Side-chain replacements in a minibinder for holo-[acyl-carrier-protein] synthase

The target was holo-[acyl-carrier-protein] synthase from Clostridiaceae.

Target sequence: MMILGSGVDIIEIERVAKTFSTRKKKERVFTSKEIERIGELNKASLAGCFAAKEACSKALGTGIRGISFVEMEVLKDELGKPYFNMELLSPHLKRVYGDKKMAVHLSLSHDKERAIAMVIIEEV

Starting minibinder: GLEKFDRLIRIARDLAPKIADAYEREGFRSHLAYLLLLRDSPDAAPDDPPLRQNARSVALIIRDLIRDGKFKADSGLTPGELRRIAAFARTF

All structures and binding effects described here were predicted by computation, and none was measured.

The first step was Tyr23Arg, in the binder's second helix, and it brought a large predicted gain. The tyrosine had rested against the target's Gly66 and His92, hydrogen bonding to the histidine. Arginine kept the Gly66 contact, hydrogen bonded to the backbone of target Arg65 and lay against target Arg95, despite their like charges. Its long, flexible side chain may have reached polar groups that the rigid ring could not. This variant became the parent sequence, the best so far and the base for further changes.

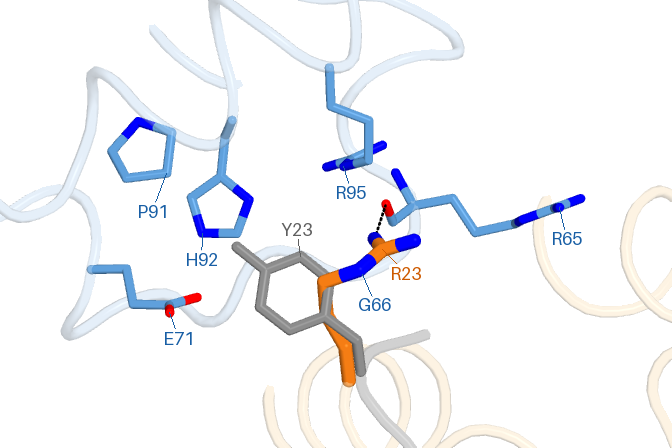
Tyr23Arg, with the old side chain in gray, the new one in orange and target residues, including Arg65, Gly66, His92 and Arg95, in blue. The close-ups each come from a single predicted structure, whose polar contacts are dashed; only those that persist from model to model count as bonds in the text.

Ser30Asp, further along the same helix, ranked lower than the parent sequence. Serine had sat against target Ser68 and hydrogen bonded to the backbone of Phe69, whereas aspartate lost that bond and only grazed Ser68. A hydroxyl can donate a hydrogen bond and a carboxylate cannot, which may explain the preference.

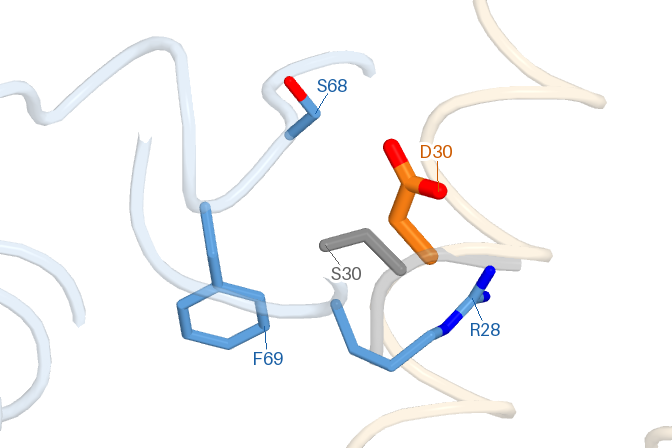
Ser30Asp beside the target's Arg28, Ser68 and Phe69.

With Glu24Leu, also in the second helix, the modelled interaction got weaker. Glutamate had both touched target Arg65 and formed a salt bridge with it. Leucine preserved the contact but had no charge to offer, suggesting that the pairing of opposite charges was the valuable part.

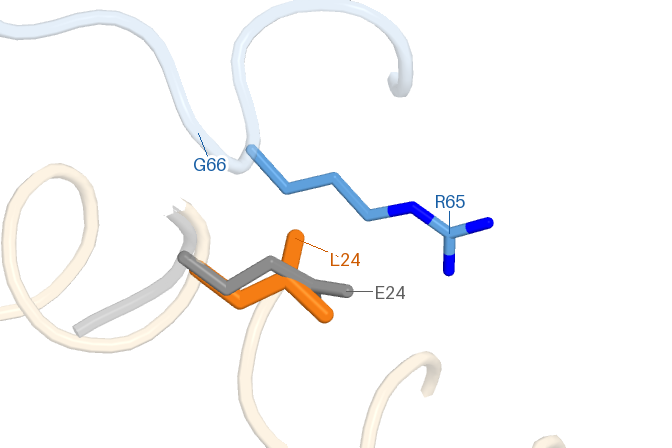
Glu24Leu with the target's Arg65 and Gly66.

The next step combined Glu26Arg and Leu36Glu in the second helix, for a predicted gain. Binder position 26 gave up a backbone hydrogen bond to target Ser68 and kept only a glancing contact. Position 36, previously without a steady partner, formed a salt bridge with target Arg28. That bridge was a plausible contributor, but neither replacement was tried alone. Both entered the parent sequence.

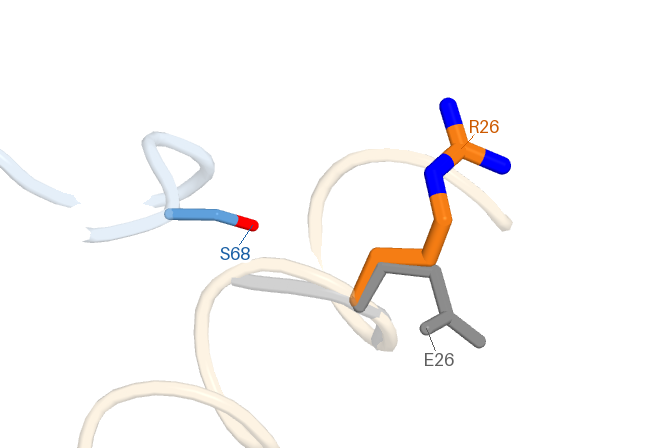
Glu26Arg next to the target's Ser68.

Asp43Glu, in the loop between the binder's second and third helices, left the ranking about level. Both acids touched target Arg15 and formed a salt bridge with Lys18. The longer glutamate also leaned on that lysine, to no evident benefit, and aspartate stayed.

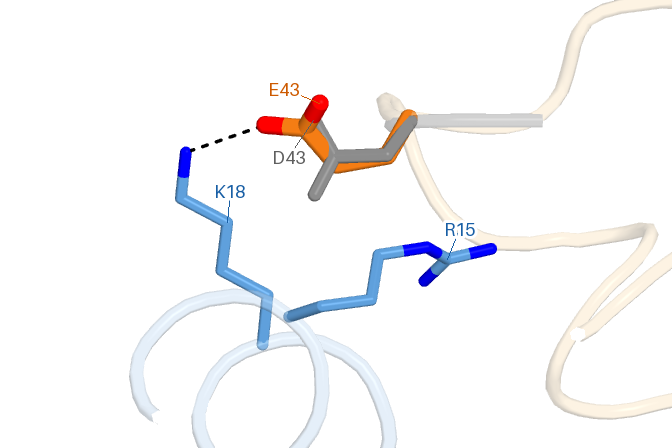
Asp43Glu with the target's Arg15 and Lys18.

Back in the second helix, Gly27His produced a predicted loss. Glycine had only skimmed the target loop from Gly66 to Ser68, while histidine pressed against Ile64, Gly66 and Ile67. Meanwhile the binder's Glu24 lost its salt bridge with target Arg65. The added bulk probably disturbed a neighboring interaction worth more than the new contacts.

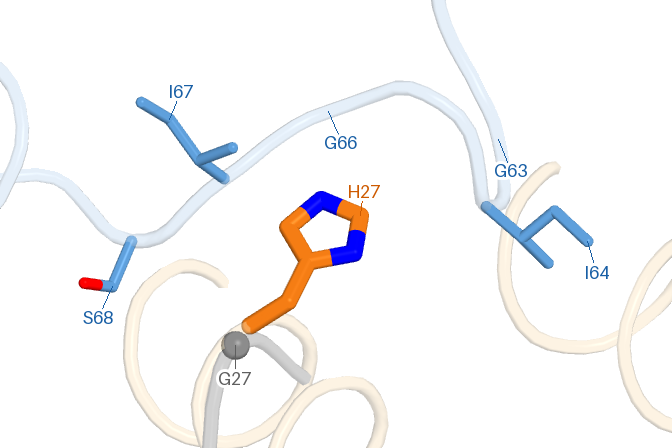
Gly27His among the target's Ile64, Gly66, Ile67 and Ser68.

Arg26Leu ranked lower. Arginine and leucine alike made only faint contact with target Ser68, so the contacts did not explain the difference. The parent sequence kept its arginine.

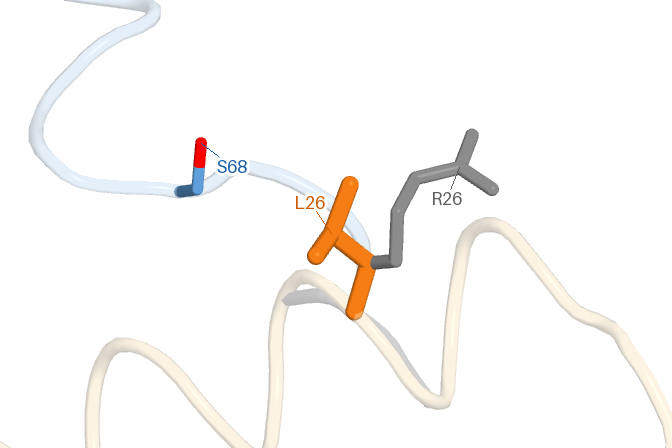
Arg26Leu next to the target's Ser68.

Pairing Leu37Phe in the second helix with Leu65Gly in the third made the modelled interaction much weaker. Leu37 had nestled against the target's Phe20, Lys25 and Arg28. In a shifted binding pose, phenylalanine instead met Ile11, Arg15, Val16, Thr19 and Phe50. Glycine gave up the leucine's contact with target Arg65, and the binder's Arg23 lost its hold on Gly66 and His92. The ring may have fitted the old site poorly, and glycine tends to destabilize helices, but their effects could not be separated.

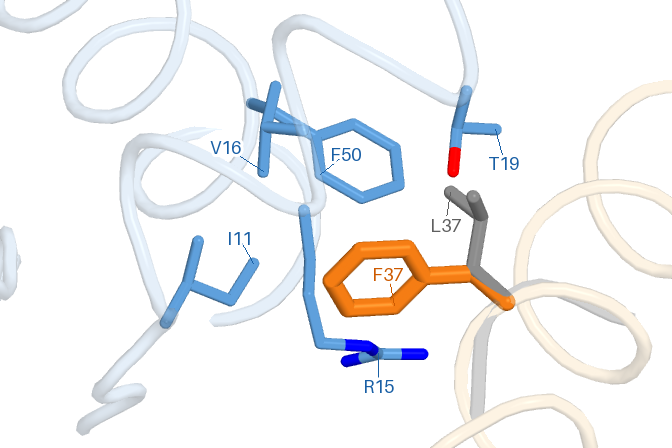
Leu37Phe, with the old binder laid onto the new pose, near the target's Ile11, Arg15, Val16, Thr19 and Phe50.

Ser30Asn and His31Leu, neighbors in the second helix, together gave a large predicted loss. Asparagine still touched target Ser68 but lacked serine's hydrogen bond to the Phe69 backbone. Leucine still touched target Phe69 but lacked histidine's contact with Ile64 and its hydrogen bond to the Ile67 backbone. The bridge from binder Glu36 to target Arg28 also disappeared. Backbone hydrogen bonds demand precise geometry, and losing them along this target loop was a likely cause.

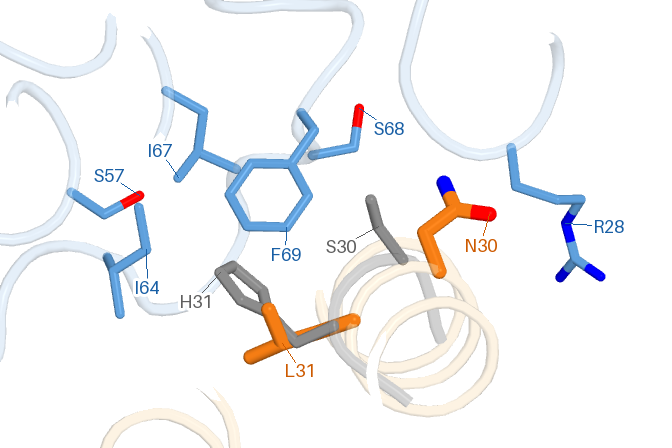
Ser30Asn and His31Leu with the target's Ile64, Ile67, Ser68 and Phe69.

A step joining Tyr34Phe and Leu38Trp, both in the second helix, ranked lower. Phenylalanine retained the tyrosine's contacts with target Phe20, Phe50 and Phe69 and added Val29 and Glu54. Where Leu38 had only brushed target Arg15 and Thr19, tryptophan covered both and reached Ile11, Val16 and Phe50. More contact did not make a better design, perhaps because the rings crowded this surface, though either replacement could have been responsible.

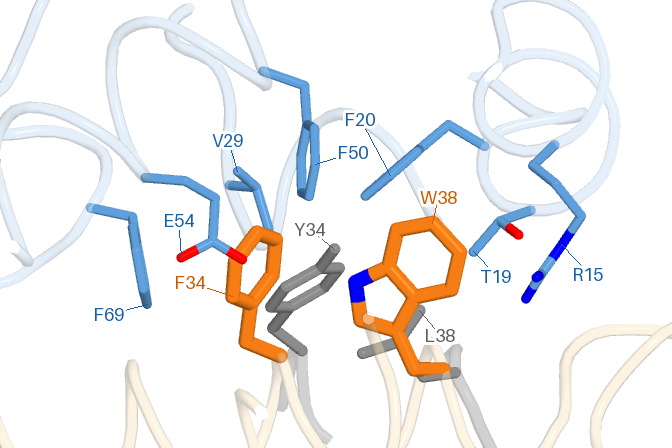
Tyr34Phe and Leu38Trp with the target's Arg15, Thr19, Phe20, Phe50 and Phe69.

Arg23His weakened the modelled interaction. In the parent sequence, arginine stretched along the target's Gly66, His92 and Arg95, while histidine came only into light contact with Gly66, Glu71 and His92. Like the original tyrosine, it offered a largely neutral ring where a flexible, positive side chain seemed to do better.

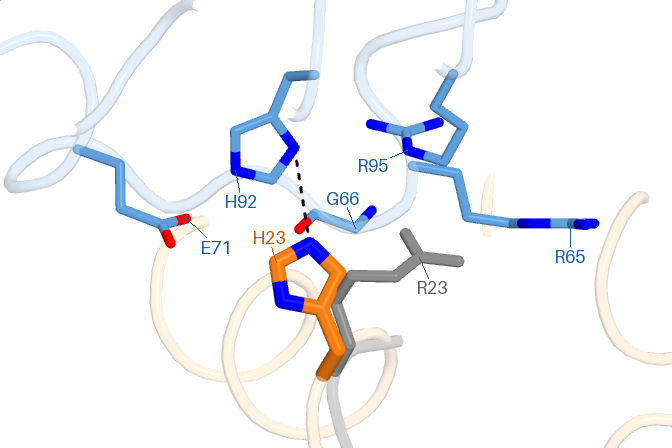
Arg23His near the target's Gly66, Glu71, His92 and Arg95.

In the third helix, Asp64Val led to a predicted loss. Aspartate had lain against target Arg65 and shared a backbone hydrogen bond with it. Valine touched Arg65 and Thr62 without that bond, and the binder's Ile61 came away from Arg65. A branched, nonpolar residue probably suited this charged neighborhood less well, and valine is also a modest helix former.

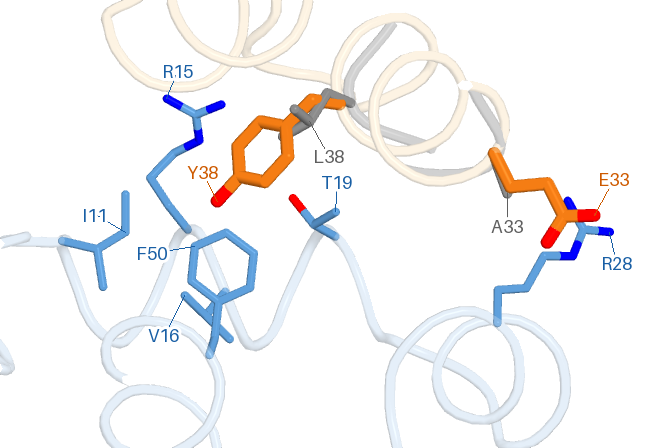
Asp64Val with the target's Thr62 and Arg65.

Glu24Gln ranked below the parent sequence. Glutamine is nearly the same size as glutamate but neutral, and it lost the salt bridge with target Arg65, keeping just a marginal contact with Gly66. The backbone hydrogen bond between binder Asp64 and Arg65 went too. Together with the leucine result, this pointed to negative charge as the useful feature at position 24.

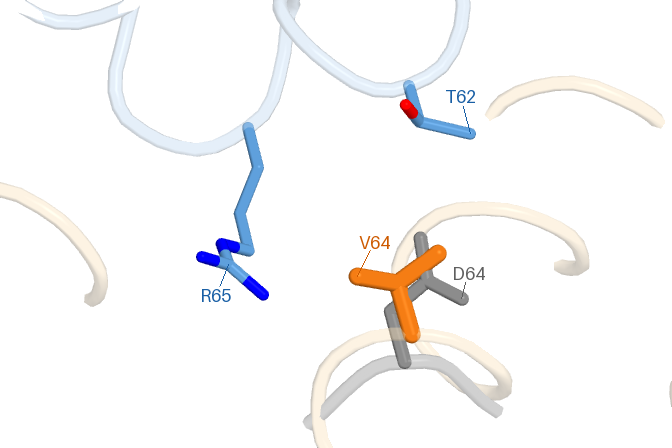
Glu24Gln with the target's Arg65 and Gly66.

The modelled interaction became weaker with Leu37Ala. Leucine had reached target Phe20, Lys25 and Arg28, but alanine managed only a light touch on Thr19. A methyl group was apparently too short to cover the aromatic ring and the hydrocarbon stems of the two basic residues.

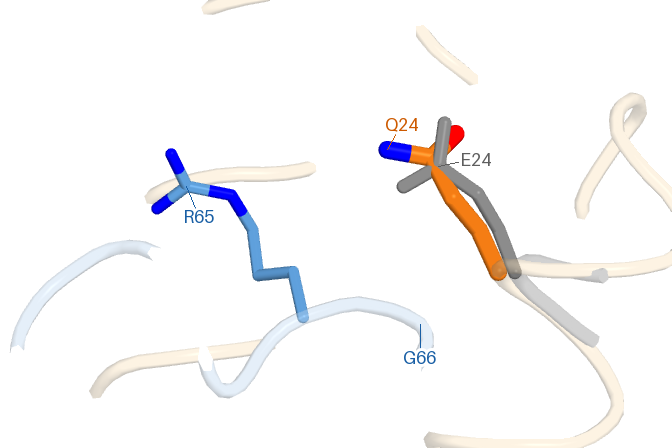
Leu37Ala near the target's Thr19, Phe20, Lys25 and Arg28.

Tyr34Val ranked higher and was carried into the parent sequence. Valine kept the tyrosine's contacts with target Phe50 and Phe69 while giving up Phe20. The binder's Leu38 and Ser41 settled against target Thr19, and its Ile61 against target Ile64. A compact hydrophobic residue may have let the surrounding surfaces fit more closely. The predicted gain came even though binder Glu36 lost its bridge to target Arg28, so that bridge appeared dispensable here.

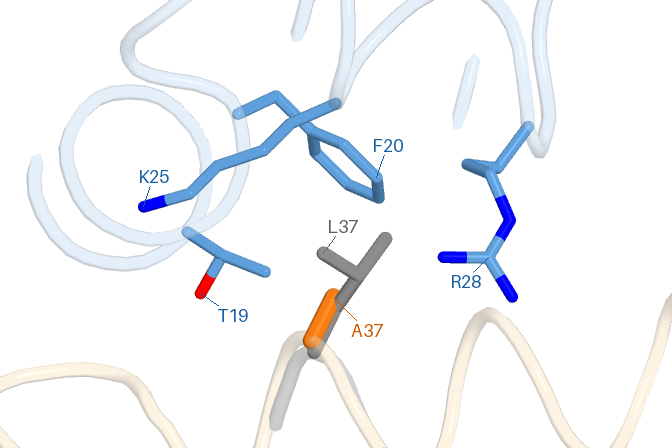
Tyr34Val with the target's Thr19, Phe20, Phe50 and Phe69.

Two loop replacements, Asp21Ser and Ala44Gly, made essentially no difference to the ranking. Binder position 21 had no lasting target contact with either residue, and position 44 stayed at the fringe of target Arg15. Neither change was kept.

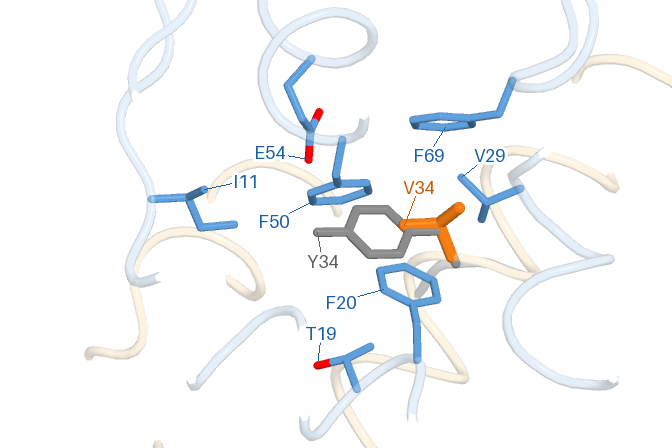
Ala44Gly next to the target's Arg15.

With Arg23Lys in the second helix and Arg67Lys in the third, the modelled interaction stayed about as strong. Lys23 only grazed target Gly66, giving up arginine's contacts with His92 and Arg95. Position 67 no longer held a positive charge near target Arg65, which gained a salt bridge with binder Asp64. Lysine may have been an adequate substitute at 23, or reduced repulsion may have offset the lost contacts. The parent sequence was retained.

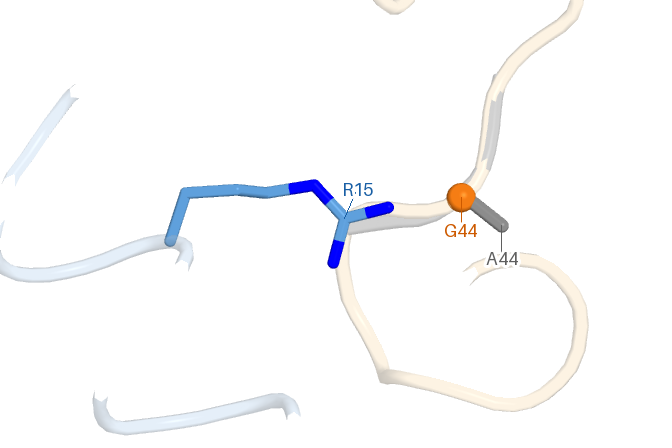
Arg23Lys near the target's Arg65, Gly66, His92 and Arg95.

The best design overall carried Tyr23Arg, Glu26Arg, Tyr34Val and Leu36Glu. It ranked far higher than the start, and its interface was predicted with confidence.

Final minibinder: GLEKFDRLIRIARDLAPKIADARERRGFRSHLAVLELLRDSPDAAPDDPPLRQNARSVALIIRDLIRDGKFKADSGLTPGELRRIAAFARTF

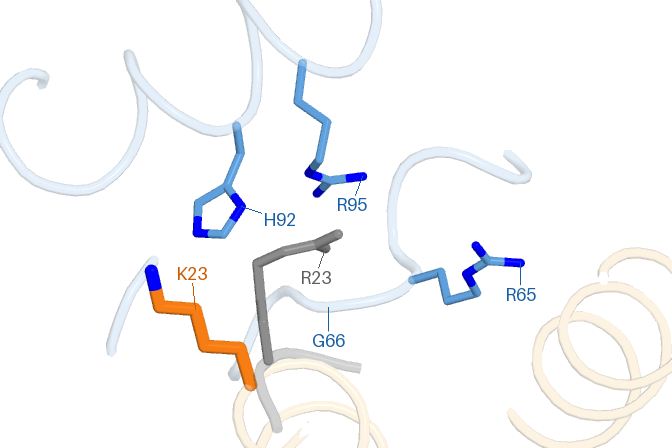

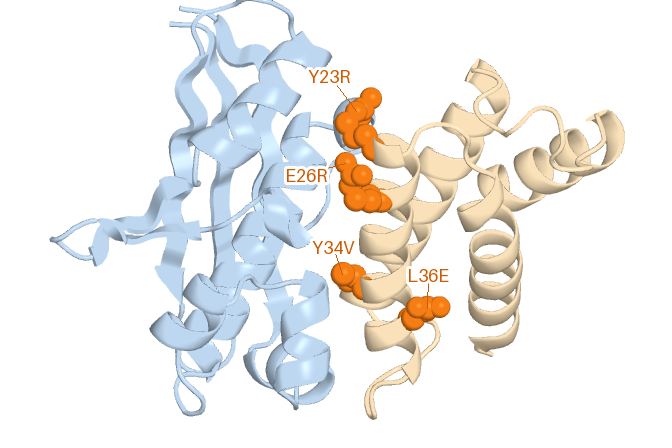

The whole final complex, with the target in pale blue, the binder in pale orange and the side chains that differ from the start as orange spheres.

The predictions favored a binder whose second helix matched the target loop from Arg65 to Phe69. That meant a long, positive side chain at binder position 23, preferably arginine, and glutamate at 24 to pair with target Arg65. It also meant glycine at 27 to leave room, and serine at 30 with histidine at 31 to hydrogen bond to the target backbone, although His31 was never changed alone. Arginine was preferred to leucine at 26 for reasons the contacts did not reveal.

Against the target's phenylalanines, the predictions favored moderate hydrophobic side chains: valine at binder position 34 and leucine at 37. Aspartate suited position 64, beside target Arg65, and either acid served at 43, opposite target Lys18. The changes to avoid were neutralizing Glu24, filling the space at Gly27, trimming Leu37 and giving up backbone hydrogen bonds. Large aromatic residues at 37 or 38 also looked unfavorable, though they appeared only in paired replacements.